# Fitting an antibody to a polar surface of isomaltosyltransferase

A surface rich in asparagine, serine and acidic side chains is already well served by water, and a binder must compensate for the hydrogen bonds it displaces. This site on isomaltosyltransferase (ctsY) from Sporosarcina globispora posed that problem, offering only a little nonpolar surface among its polar strands and loops.

Target sequence: VEYEAEFGVQSGVSTNTNHAGYTGTGFVDGFETLGDNVAFDVSVKAAGTYTMKVRYSSGAGNGSRAIYVNNTKVTDLALPQTTSWDTWGTATFSVSLSTGLNTVKVSYDGTSSLGINFDNIAIV

Starting antibody Fv: VH: EVQLVESGGGLVQPGRSLRLSCAASGFTFDDYAIHWVRLAPGKGLEWVSGISWDSGSIGYADSVKGRFTISRDNAKNSLYLQMNSLRAEDTALYYCAKDVVWKKESYAFDVWGQGTTVTVSS VL: QSVVTQPPSASGSLGQSVTISCTGTSSDVGGYHYVSWYQQHPGKAPKLMIFYVSKRPSGVPDRFSGSKSGNTASLTVSGLQAEDEADYYCSSFAGSNLVFGGGTKLTVL

Folding the sequences together gives this model.
């Protein structure tokens, strides 16, 4: 299941289309203020450990974003440099999800670095 | 102190060339996109050209494309605008301006120089 | 050639609010979130007041706010002060270039 960033609940960030290769209708950028984020309602049929992946571009260098699940920080996800702002990478992480609805948030917090273009997040 | 200082303006005849320079200090020049923006009497601000921190992305306004060339020398903390085939409508105060965002586009300029005047007249 | 339209003038009394519009198309203001506002006093370089539609750079008071709806961006200046009298320019990314509005002269009455 794939969750497009432009259809998540955006706080302090916006959808743009000025770099090619995004899925859906755009990508999200504007992670400039602490707390800027995109949140997703992720539903699973059984509690357990899931592998999720983020599709992103980080043309300036090795970036990072904090991942929150149900308002608890899970990890600082490394986002290795992409060749350019028009090329896209994927980064994976493990997360415990409860049965039913979980809020997963990709956030620029005090341990995050660089601007990124955020395209989607998915359960692998 | 973060500063941009333009130079190279002057009075030139139509069809001639002029080269503008912009010297940067007080910040890491090669981390930011830099742009030329001009202010013409009675016409307000007009974006002229921009260049990314690594020169990998360059843009020009349609009115100057083919006549103007932007470049940067990150070792010298300098931005340049080579202006060929100058026209009367190129008469303006030319500003050098720094994008506010580190190594990414925002097209918003937080630091401007004082400008250098170019007058194109016979 | 600006593809973005601002009113040529605006006015408001001390302590009141004024809103300046910046109207473009779906190819600029409506299509991208790279919209900025600049204040320019006579003889001075422009000062960035708002970027990314609504974000204030450090040192810009919160009485300056920005927003966008459809193809129109707006700058609102509340609690008008005498020093707010200046020219105001919007700008928007337009796909291959950046466009500025024609400017609005704000008069504080």
């Amino acid at each position: 299941v794939e969750y497009e960033a432009e259809f998540g609940v955006q706080s302090g960030v916006s959808t743009n289309t000025n770099h090619a290769g995004y899925t859906g209708t755009g990508f999200v950028d504007g992670f400039e203020t602490l707390g800027d984020n995109v949140a997703f309602d992720v539903s699973v049929k059984a509690a357990g450990t899931y592998t999720m992946k983020v599709r992103y571009s980080s043309g300036a260098g090795n970036g990072s974003r904090a991942i929150y699940v149900n308002n608890t920080k899970v990890t600082d996800l490394a986002l290795p440099q992409t060749t350019s702002w028009d090329t896209w990478g994927t980064a994976t992480f493990s997360v415990s999800l409860s049965t039913g609805l979980n809020t997963v948030k990709v956030s620029y917090d005090g341990t995050s670095s660089l601007g990124i273009n955020f395209d989607n997040i998915a359960i692998v | 102190e973060v500063q941009l200082v333009e130079s190279g303006g002057g009075l030139v005849q139509p069809g001639r060339s002029l080269r503008l320079s912009c010297a940067a200090s007080g910040f890491t020049f090669d981390d930011y996109a830099i742009h030329w923006v001009r202010l013409a009497p009675g016409k307000g601000l007009e974006w002229v050209s921009g260049i990314s921190w690594d020169s990998g992305s360059i843009g020009y306004a349609d009115s100057v494309k083919g006549r103007f060339t932007i470049s940067r020398d990150n070792a010298k903390n300098s931005l340049y605008l080579q202006m060929n085939s100058l026209r009367a409508e190129d008469t303006a105060l030319y500003y050098c301006a720094k994008d506010v965002v580190w190594k990414k586009e925002s097209y918003a300029f937080d630091v401007w120089g004082q400008g250098t005047t170019v007058t194109v007249s016979s | 050639q600006s593809v973005v339209t601002q009113p040529p003038s605006a006015s408001g009394s001390l302590g009141q609010s004024v809103t300046i519009s910046c109207t473009g198309t779906s190819s600029d203001v409506g299509g991208y979130h790279y919209v900025s506002w600049y204040q320019q006093h006579p003889g001075k370089a422009p000062k960035l007041m708002i970027f990314y539609v609504s974000k204030r750079p450090s040192g810009v008071p919160d009485r300056f706010s920005g927003s966008k709806s459809g193809n129109t961006a707006s700058l609102t200046v509340s609690g008008l002060q005498a020093e707010d009298e200046a020219d105001y320019y919007c700008s928007s990314f337009a796909g291959s270039n950046l466009v500025f509005g024609g400017g609005t002269k704000l008069t504080v009455l």

All structures and binding effects described here were computed, and only experiments could confirm them. Binder residues carry H: for the heavy chain or L: for the light chain, while target residues have no prefix. Numbering is sequential along each chain. Each design was built from, and compared with, the best one so far, called the template.

## The polar patch around N18 and D29

The first design carried L:Y34H in CDR-L1, where the tyrosine lay against N16, N18 and D29 and hydrogen-bonded to N18 and D29. In this variant, the predicted interaction was greatly weakened, and no reliable binding pose emerged. Histidine can also form hydrogen bonds, but it was probably too short to reach the partners of the tyrosine hydroxyl.

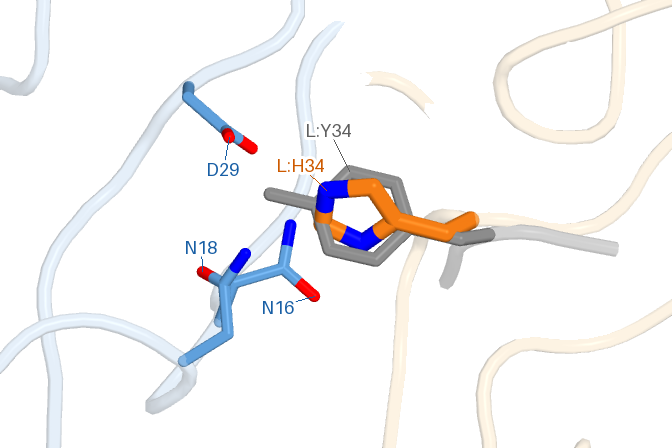
L:Y34H is shown with N16, N18 and D29, with the old side chain gray, the new one orange and target residues blue. Each close-up shows one of several predicted models, with close polar atoms joined by dashes; the text follows the consensus of the predictions, so the two can differ.

The next design combined H:E105T + L:F93H. The CDR-H3 glutamate hydrogen-bonded to N18 and H19 and sat near the like-charged D29, while the CDR-L3 phenylalanine rested on N18. Together, the substitutions sharply weakened modelled binding and left the pose uncertain. Any relief of charge repulsion apparently failed to cover the losses, though this design could not show which substitution was responsible.

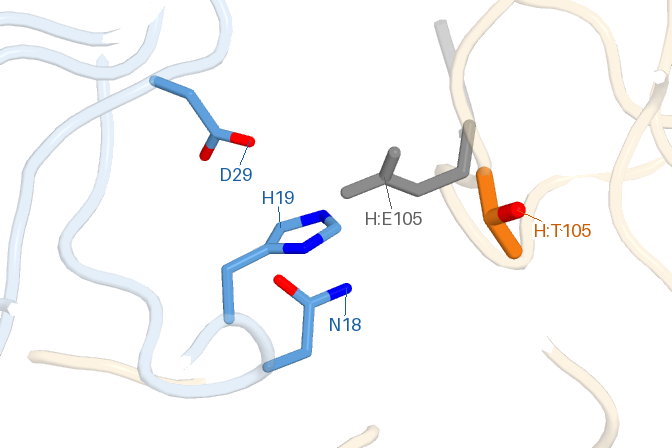
H:E105T is shown with target residues N18, H19 and D29.

H:K104M replaced a CDR-H3 lysine that formed a salt bridge with D29, hydrogen-bonded to N117 and lay along W85 and G115. This binder was predicted to fall far short of the template and could not be placed with confidence. Methionine keeps a long, flexible chain but lacks the ammonium group, suggesting that nonpolar contact alone was insufficient here.

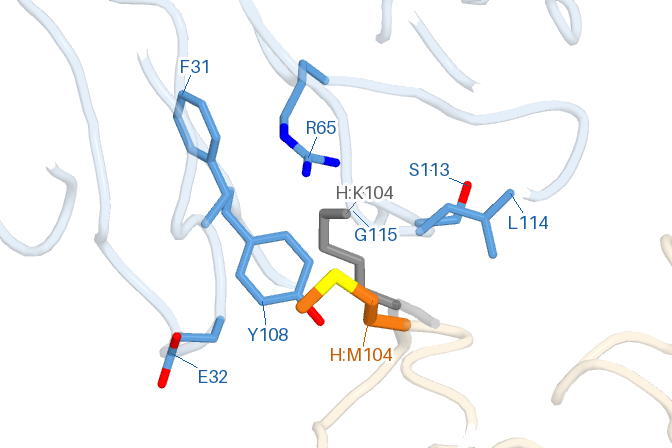
H:K104M is shown with the old binder laid onto the new pose, among target residues including F31, E32, L114 and G115.

## The contacts at A60 and N18

Still on the starting template, H:K103R + L:F93Y made conservative changes in both chains. The lysine touched A60 and hydrogen-bonded through its backbone to W85, and the phenylalanine lay on N18. The computed verdict was a slight gain, and the pair became the template. Both new residues kept the old contacts, while L:K55 lost a hydrogen bond to the G30 backbone. The contacts did not explain the gain, and neither substitution could be credited alone.

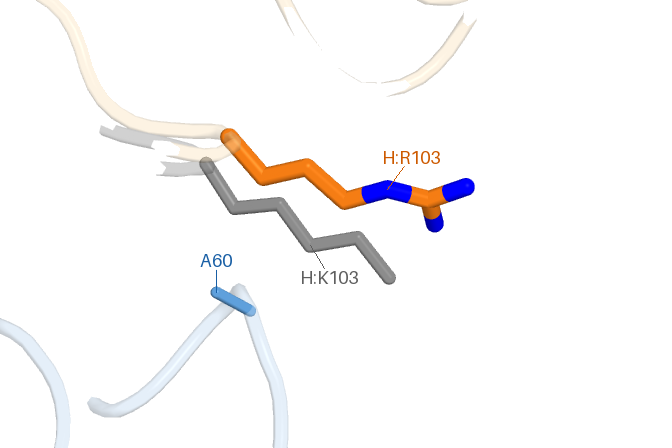
H:K103R is shown beside target residue A60.

H:R103W then exchanged that arginine, with its A60 contact and backbone bond to W85, for tryptophan. Predicted binding dropped steeply, and no dependable pose was found. Tryptophan could in principle make the same backbone bond, so its rigid bulk, perhaps with the loss of charge, was the likelier cause.

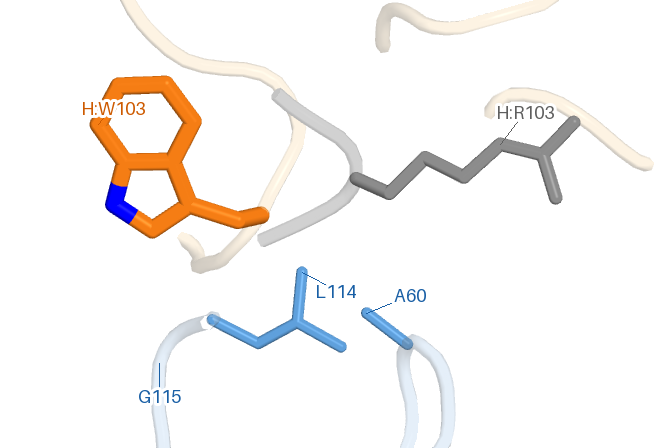
H:R103W is shown with A60, L114 and G115, with the old binder overlaid on the new pose.

## The light chain at D36 and N18

L:K55V altered a CDR-L2 lysine that formed a salt bridge with D36, touched E32, and hydrogen-bonded to T33 and the G12 backbone. In this variant, the modelled interaction was much weaker, with no trustworthy pose. A short hydrocarbon side chain can supply none of those polar bonds, which probably helped anchor the light chain.

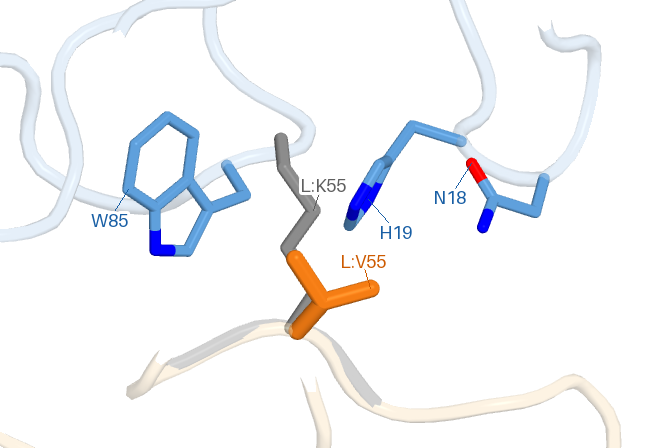
L:K55V is shown with N18, H19 and W85, with the old binder overlaid on the new pose.

L:Y93W enlarged the CDR-L3 ring that rested on N18. Its computed effect was to weaken binding severely, leaving the template unchanged. The pose was too uncertain to interpret, but a space that accepted phenylalanine and tyrosine may have been too tight for an indole.

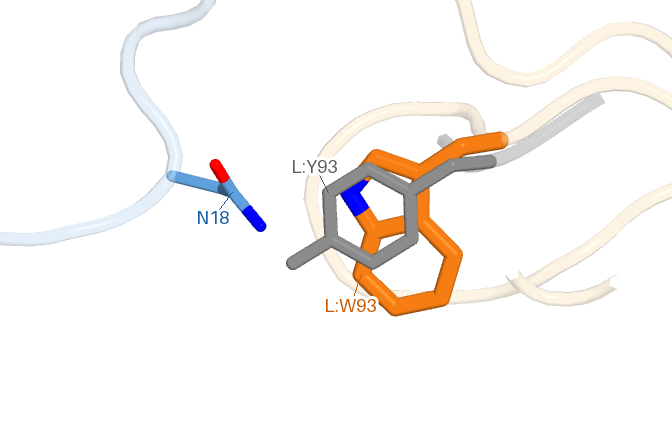
L:Y93W is shown beside target residue N18.

## The rings facing L114 and N18

H:W102F reduced the size of the CDR-H3 ring lying against A60 and L114. This binder was predicted to outbind the template and took its place. Phenylalanine kept both contacts, while H:E105 lost its hold on N18 and H19. The smaller, less polar ring may have suited this nonpolar patch better, although the contacts alone did not account for the improvement.

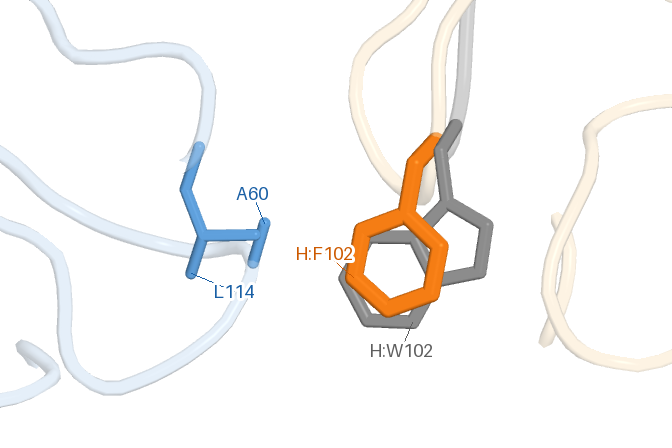
H:W102F is shown with target residues A60 and L114.

L:Y93H put histidine in place of the tyrosine on N18. The predicted verdict was roughly neutral, so tyrosine stayed. Histidine only grazed N18 and L:K55 left E32, but H:E105 regained its hydrogen bonds and H:K104 settled against D29, changes that may have cancelled out. This tolerance hinted that H:E105T had driven the earlier paired loss, although the templates differed.

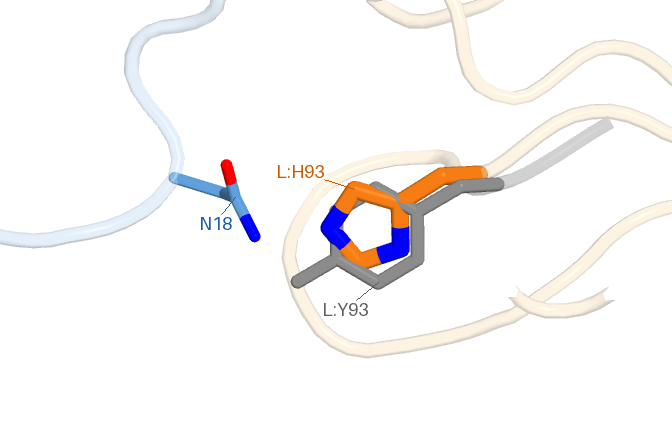
L:Y93H is shown beside target residue N18.

## CDR-H3 beside E32

H:V101G removed a side chain that only brushed E32. With this substitution, expected binding went down. Glycine made no lasting target contact, and light-chain contacts shifted, with L:K55 losing its bond to T33. Valine may have helped shape the loop, whereas glycine's flexibility can raise the cost of ordering it on binding.

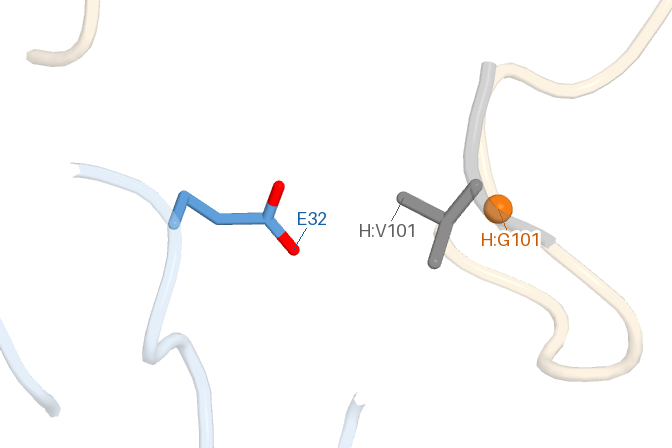
H:V101G is shown beside target residue E32.

H:V101W replaced the same valine, at the edge of E32, with a large aromatic ring. In this variant, the predicted interaction was strengthened, and it became the template. Tryptophan lay on G30 and hydrogen-bonded to E32. Elsewhere, H:K104 closed against D29, L:Y34 gained a bond to N16, and L:H33 traded its bond to the T15 backbone for one to S14, while L:Y52 left E32 and L:K55 lost its T33 bond. The indole probably suited this spot because it could cover the backbone that a glycine leaves exposed while offering its NH to the neighboring glutamate.

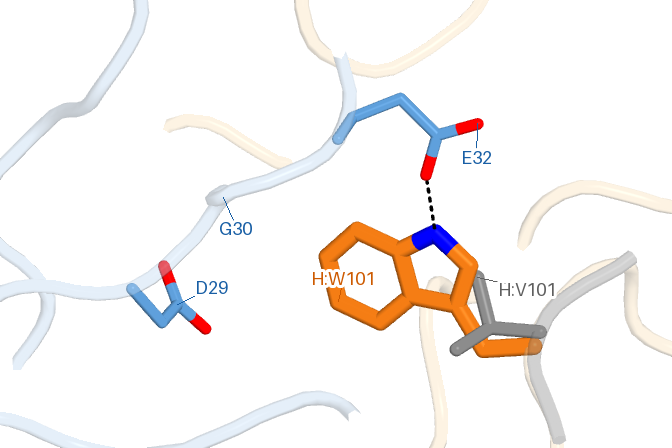
H:V101W is shown with target residues D29, G30 and E32.

## CDR-H3 from A60 to D29

H:R103M placed an uncharged, flexible chain where arginine touched A60 and bonded through its backbone to W85. Its modelled effect was to weaken binding slightly, so arginine was retained. Methionine preserved both contacts, but the adjacent H:K104 no longer nestled against D29 and G115. Set beside the tryptophan result, this suggested that a flexible shape mattered more here than charge.

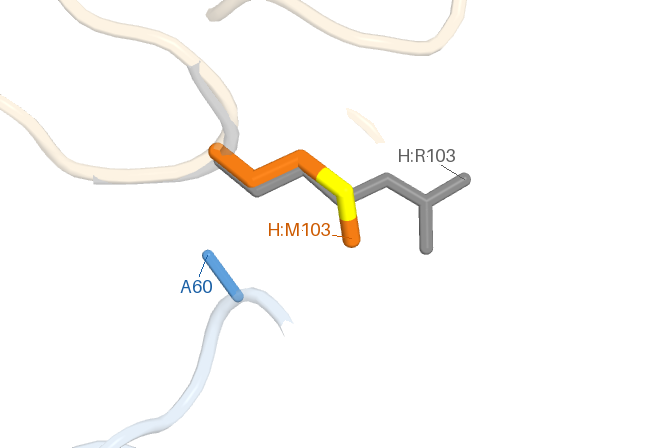
H:R103M is shown beside target residue A60.

H:W101Y swapped the ring that covered G30 and hydrogen-bonded to E32. This binder was predicted to underperform the template by a wide margin. Tyrosine touched E32 without the hydrogen bond and missed G30, while H:K104, L:F51 and L:Y52 lost packing against D29, E32 and V13, respectively. The indole's particular shape and donor position seemed to matter more than aromatic character alone.

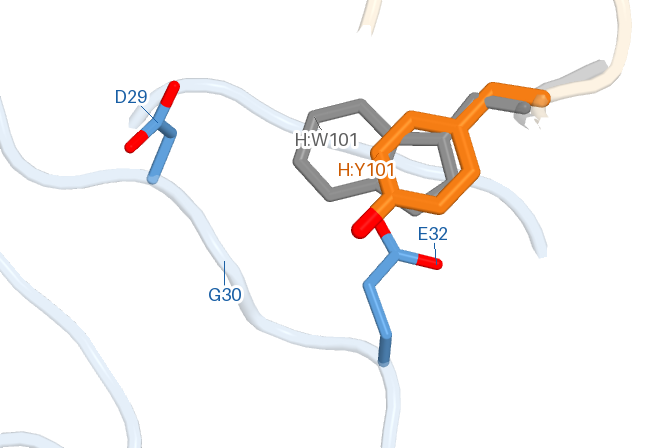
H:W101Y is shown with target residues D29, G30 and E32.

H:K104G removed the side chain that paired with D29, bonded to N117 and ran along W85 and G115. The computed verdict was a large loss, with no reliable pose. Since methionine had also fared poorly, the missing charged tip was the simplest shared explanation.

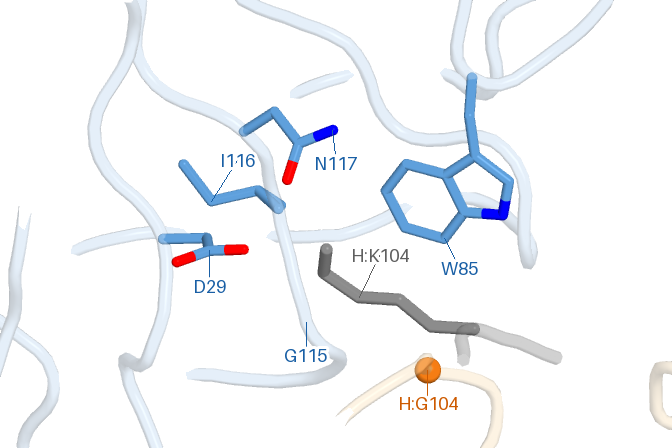
H:K104G is shown with target residues D29, W85, G115, I116 and N117.

## The whole interface

The best design carried H:V101W + H:W102F + H:K103R + L:F93Y. It had a confidently modelled interface and was predicted to bind far better than the starting Fv.

Its sequence: VH: EVQLVESGGGLVQPGRSLRLSCAASGFTFDDYAIHWVRLAPGKGLEWVSGISWDSGSIGYADSVKGRFTISRDNAKNSLYLQMNSLRAEDTALYYCAKDVWFRKESYAFDVWGQGTTVTVSS VL: QSVVTQPPSASGSLGQSVTISCTGTSSDVGGYHYVSWYQQHPGKAPKLMIFYVSKRPSGVPDRFSGSKSGNTASLTVSGLQAEDEADYYCSSYAGSNLVFGGGTKLTVL

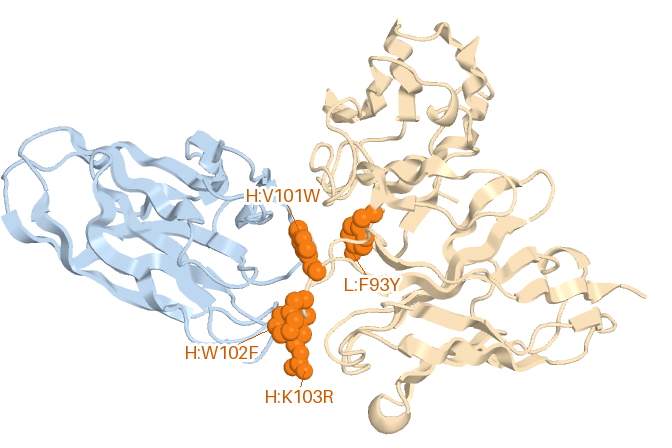
The final complex is shown with the target pale blue, the binder pale orange and the side chains that differ from the start as orange spheres.

The predictions favored long side chains that delivered polar groups to specific partners: lysines at H:104 and L:55 for D29 and D36, and tyrosine at L:34 for N16, N18 and D29. They also favored tryptophan at H:101 over G30 and E32, phenylalanine at H:102 against A60 and L114, a flexible residue such as arginine at H:103, and a single ring at L:93. L:Y52 made extensive contacts around S14, D29 and G30, and H:W53 rested on W85, but neither was varied.

The predictions argued against replacing the salt-bridging lysines with neutral residues, shortening L:Y34, putting tryptophan at H:103 or L:93, or using glycine or tyrosine at H:101. Changing H:E105 also warranted caution, although it was never tested alone. Above all, aromatic residues were not freely interchangeable, and the favored ring depended on the patch of target it faced.